The target is a MoaD/ThiS family protein from Actinomycetes.

Target sequence: MSKTVLMRYFAGIADTAGISQETVELSPDATVADLANTLSALHGEQFRLNLAVCALISSGRRLQDDDPLLDGAEIDALPPFAGG

Starting antibody Fv, with the heavy and light chains each numbered sequentially: VH: DVQLQESGPSLVKPSQTLSLTCSVTGDSIEDGVWSWIRKFPGNRLEYMGYVLGEVYKYYNPSLKSRISITRDTSKNQYYLDLNSVTTEDTATYYCANYHLSYWGQGTLVTVSA VL: DIVLTQSPATLSVTPGNSVSLSCRASQSVDKFLHWYQQKSHESPRLLIKFASELMSGIPSRFSGSGSGTDFTLSINSVETEDFGMYFCQQDQKEPWTFGGGTKLEIK

None of these binders has been made or assayed, so every structure and binding effect is computed rather than measured.

Step 1 makes the change light F50Q in the starting design, the initial reference. This CDR-L2 phenylalanine lies against target R8 and F10. Predicted affinity is far lower, and the change is dropped. The variant cannot be placed reliably on the target, so its contacts are unknown. A flexible amide is probably a poor substitute for a flat ring beside an arginine and another aromatic.

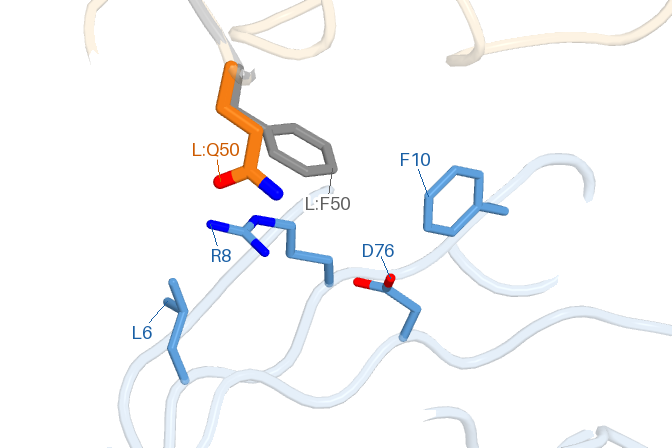
Light F50Q overlaid on the reference pose near target L6, R8, F10 and D76, with the old side chain gray, the new one orange and target residues blue. Dashes in these pictures mark polar contacts in a single prediction; some don't hold up in repeat predictions, and the text doesn't count them.

Step 2 is light D30S, in CDR-L1, where the aspartate touches and hydrogen-bonds to target S20. The change is predicted to be neutral, and the reference stays. Serine keeps the hydrogen bond, which suggests that this contact needs no charge.

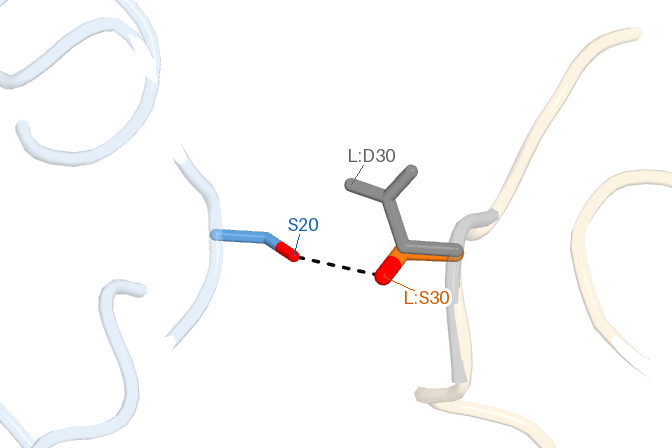
Light D30S beside target S20.

Step 3, light D91G, removes a CDR-L3 side chain that rests on target F10. Computed binding goes down, so the aspartate is retained. Glycine hardly reaches that ring, light F32 leaves target Y9, and light Q92 loses its backbone hydrogen bond with target A11. A side chain here may both fill space and steady the loop.

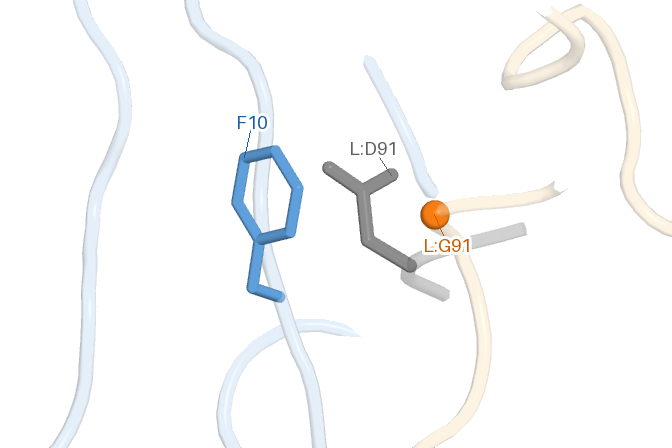
Light D91G next to target F10.

Step 4 tries heavy Y98K. This CDR-H3 tyrosine contacts target I57 and D76, hydrogen-bonding to the latter. The variant is expected to be a much weaker binder and is discarded. No dependable bound arrangement emerges. Lysine could in principle pair with the aspartate, but apparently cannot replace the ring and its hydroxyl.

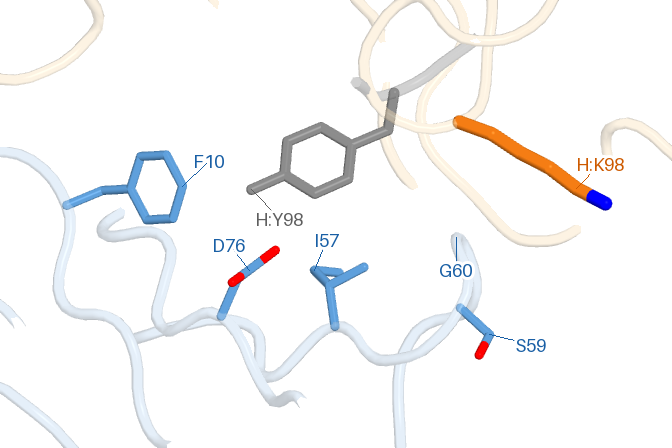
Heavy Y98K overlaid on the reference pose, with target F10, I57, S59, G60 and D76.

Step 5 introduces heavy G53D at a CDR-H2 glycine with no consistent target contact. Predicted affinity is higher, and this becomes the reference. The aspartate only grazes target R62, but the binder shifts. Heavy V33 and V55 gain backbone-to-backbone hydrogen bonds with target G60 and F81, respectively, and heavy S28 gains a backbone hydrogen bond to target R61. Some contacts lapse, including the bond from heavy H99 to target D76. The benefit may come more from reseating the loops than from direct charge pairing.

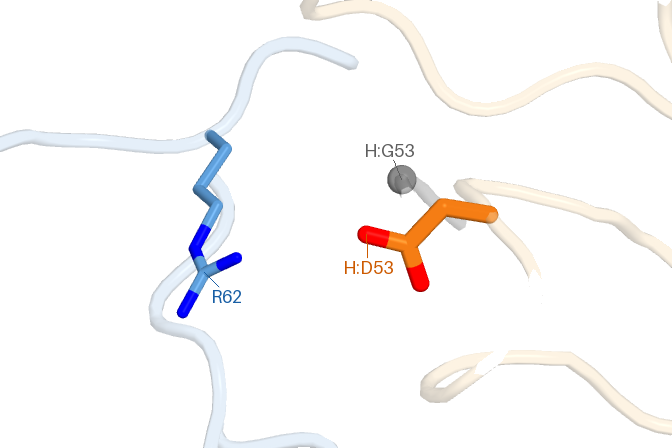
Heavy G53D near target R62.

Step 6 is heavy Y56D. The tyrosine, also in CDR-H2, hydrogen-bonds to the backbone of target V53 and nestles among target C54, A55, R62, P79 and P80. Computed binding is about level, and the change is not adopted. The binder shifts again, losing the hydrogen bonds gained in step 5. Heavy D56 and D53 now form salt bridges with target R62, and heavy D31 with target R61, so charge pairing seems to compensate for lost packing.

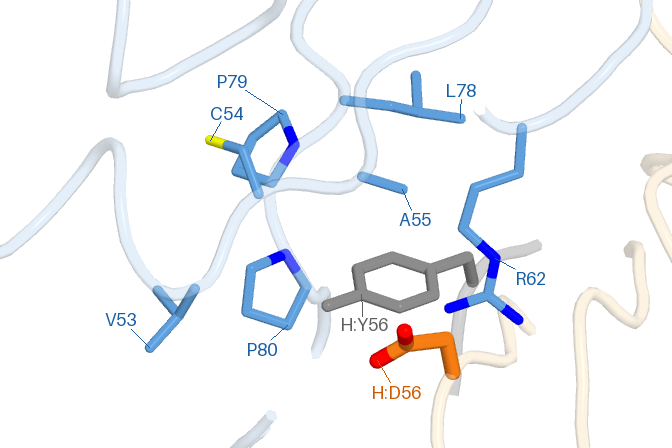
Heavy Y56D among target V53, C54, A55, R62, L78, P79 and P80.

Step 7 combines heavy S28K/L52T. The serine has its backbone hydrogen bond to target R61, while the leucine leans on target R62. The pair is predicted to be deleterious and is set aside. Lysine only skims target R61, threonine makes no lasting contact, and heavy V55 and K57 lose their hold on target F81, although other contacts form. Either positive charge near an arginine or the loss of leucine's bulk could be responsible.

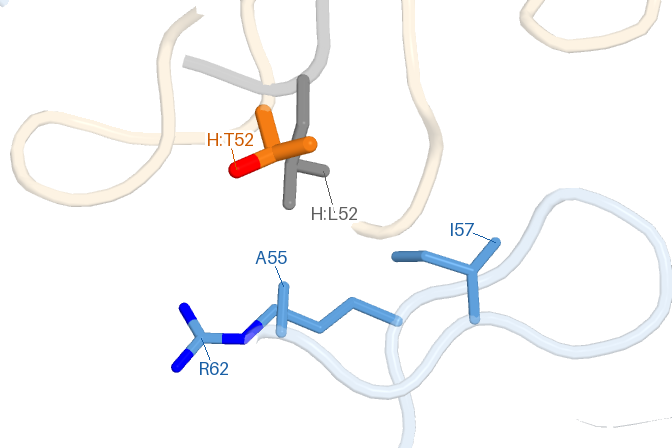
Heavy L52T with target A55, I57 and R62.

Step 8, heavy K57R, replaces a CDR-H2 lysine lying against target F81. The swap is predicted to be harmful, so lysine stays. Arginine scarcely meets the ring, heavy Y59 comes off it, and the backbone bonds of heavy V33 and V55 disappear. The broader guanidinium group may unsettle the loop by more than a few gains elsewhere can repay.

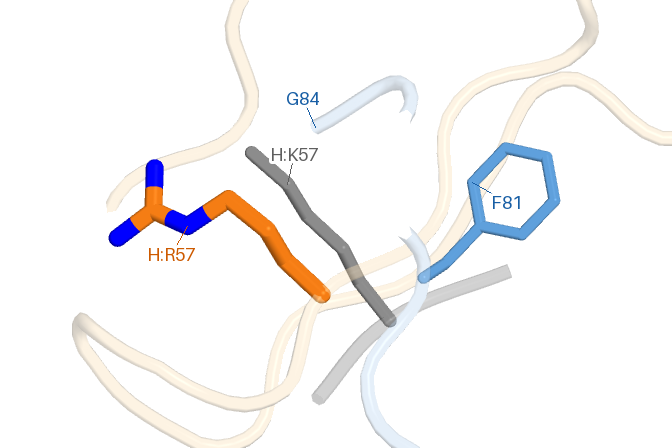
Heavy K57R beside target F81 and G84.

Step 9 tests light D91Y. In the current pose, the aspartate forms a salt bridge and a backbone hydrogen bond with target R8. Predicted affinity is essentially unchanged, as is the reference. Tyrosine keeps the hydrogen bond and lies along the arginine in place of the salt bridge. Together with step 3, this suggests that having a side chain matters more than its charge.

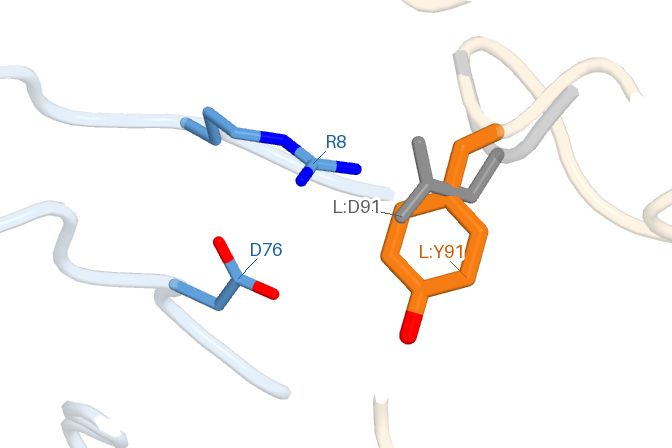
Light D91Y near target R8 and D76.

Step 10 brings heavy G32A/H99D. The CDR-H1 glycine brushes target G60 and R61, and the CDR-H3 histidine rests on target S59. Computed binding goes up, and both changes enter the reference. Alanine settles against target R61, while the aspartate has no regular partner. The methyl group may fill a gap, or the added negative charge may suit the target's nearby arginines; their contributions cannot be separated.

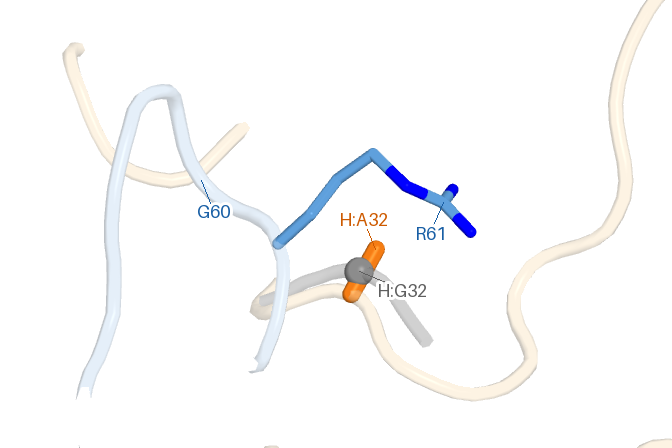
Heavy G32A beside target G60 and R61.

Step 11 is heavy S28R/Y56F. The serine now has only marginal contact with target R61, and the tyrosine occupies the pocket described in step 6, bonded to the target V53 backbone. Together the changes are predicted to be harmless, but neither is kept. Arginine remains peripheral, while phenylalanine preserves the packing without the hydrogen bond. The hydroxyl looks dispensable, unless the two changes offset each other.

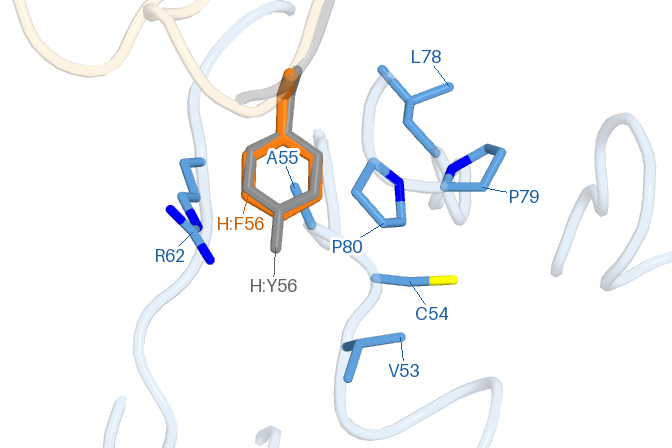
Heavy Y56F among target V53, C54, A55, R62, L78, P79 and P80.

Step 12 makes heavy Y98T, where the tyrosine now spans target I57, G60, D76 and L78 and still hydrogen-bonds to the aspartate. Computed binding goes down sharply, and tyrosine remains. The binder adopts a different pose, with threonine against target F10. As with lysine, the likely cause is the loss of a large ring that anchors the interface.

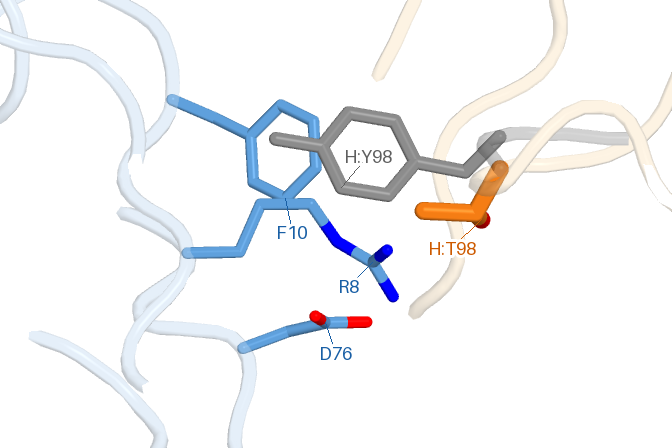
Heavy Y98T with target R8, F10 and D76, the reference binder overlaid on the variant's pose.

Step 13, light F32S, alters a CDR-L1 ring that covers target L6, R8 and Q21. The variant is expected to be a stronger binder and takes over as the reference. Serine hydrogen-bonds to target R8 and Q21. Light F50 gains contact with that arginine, light D91 loses its backbone bond to it, and light Q92 switches its hydrogen bond from target S20 to Q21. This largely polar patch seems better matched by a small hydroxyl side chain.

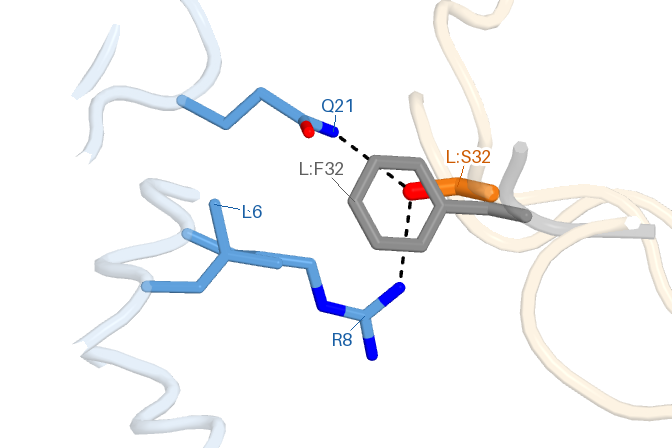
Light F32S with target L6, R8 and Q21.

Step 14 tries heavy V55R. This CDR-H2 valine touches target P80 and pairs through its backbone with target F81. The effect is predicted to be neutral, and valine is retained. Arginine gives up the proline contact but keeps the backbone bond, probably the more important interaction.

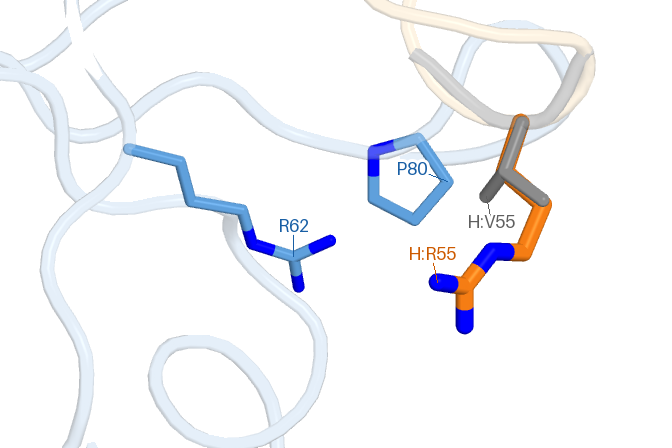
Heavy V55R near target R62 and P80.

Step 15 is light E94N, in CDR-L3. The glutamate lies against target F10 and A11 and hydrogen-bonds to the alanine's backbone. Predicted affinity holds about steady, leaving the reference in place. Asparagine has only a glancing contact with target F10, so the glutamate's interactions may bring little net benefit.

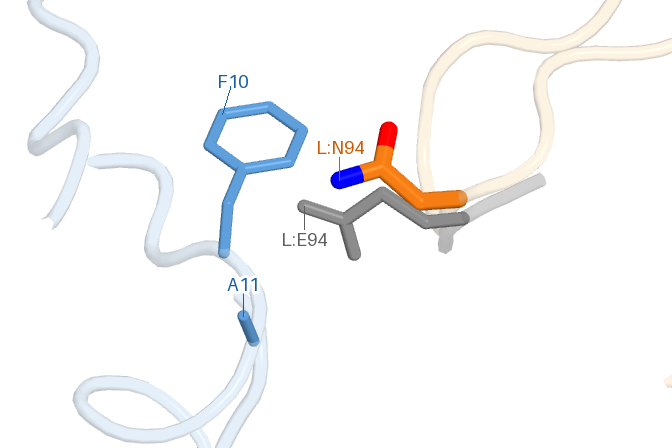
Light E94N beside target F10 and A11.

Step 16, light E94K, reverses the charge of that same glutamate against target F10 and A11. Computed binding stays much the same, and the change is not taken up. Lysine just reaches target P79, and heavy V55 slips off target P80. The contacts do not explain why these losses are tolerated.

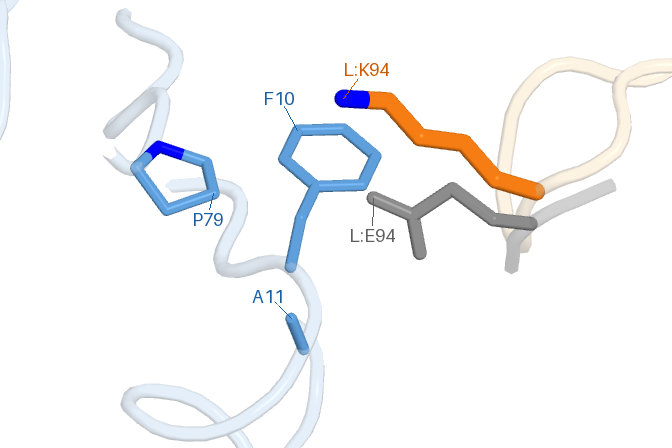
Light E94K with target F10, A11 and P79.

The best design is the reference from step 13, carrying heavy G32A/G53D/H99D and light F32S. Its predicted affinity is far higher than the starting design's, and its interface is modelled with confidence.

Final sequence: VH: DVQLQESGPSLVKPSQTLSLTCSVTGDSIEDAVWSWIRKFPGNRLEYMGYVLDEVYKYYNPSLKSRISITRDTSKNQYYLDLNSVTTEDTATYYCANYDLSYWGQGTLVTVSA VL: DIVLTQSPATLSVTPGNSVSLSCRASQSVDKSLHWYQQKSHESPRLLIKFASELMSGIPSRFSGSGSGTDFTLSINSVETEDFGMYFCQQDQKEPWTFGGGTKLEIK

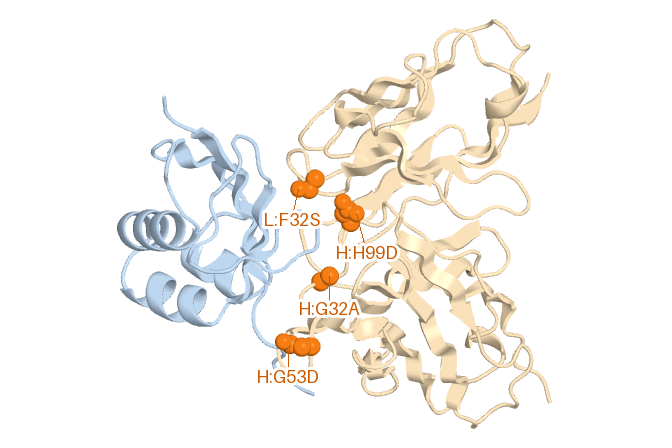
The final complex, with the target pale blue, the binder pale orange, and heavy G32A/G53D/H99D and light F32S as orange spheres.

Against this target, the predictions favor two aromatic anchors: heavy Y98 over target I57, D76 and L78, and light F50 against target R8. Around that arginine they prefer a small hydrogen-bonding residue at light 32 and a side chain, acidic or aromatic, at light 91. Toward target G60, R61 and R62 they favor heavy D53 and the heavy A32/D99 pair. They also favor keeping heavy K57 on target F81, along with the backbone bonds of heavy V33 and V55.

Light 30, light 94 and heavy 55 tolerate the substitutions tried, and heavy 56 appears to work through either aromatic packing or a salt bridge. The changes to avoid, all predicted to weaken binding, are non-aromatic replacements like those tried at either anchor, glycine at light 91, arginine at heavy 57, and the heavy S28K/L52T combination.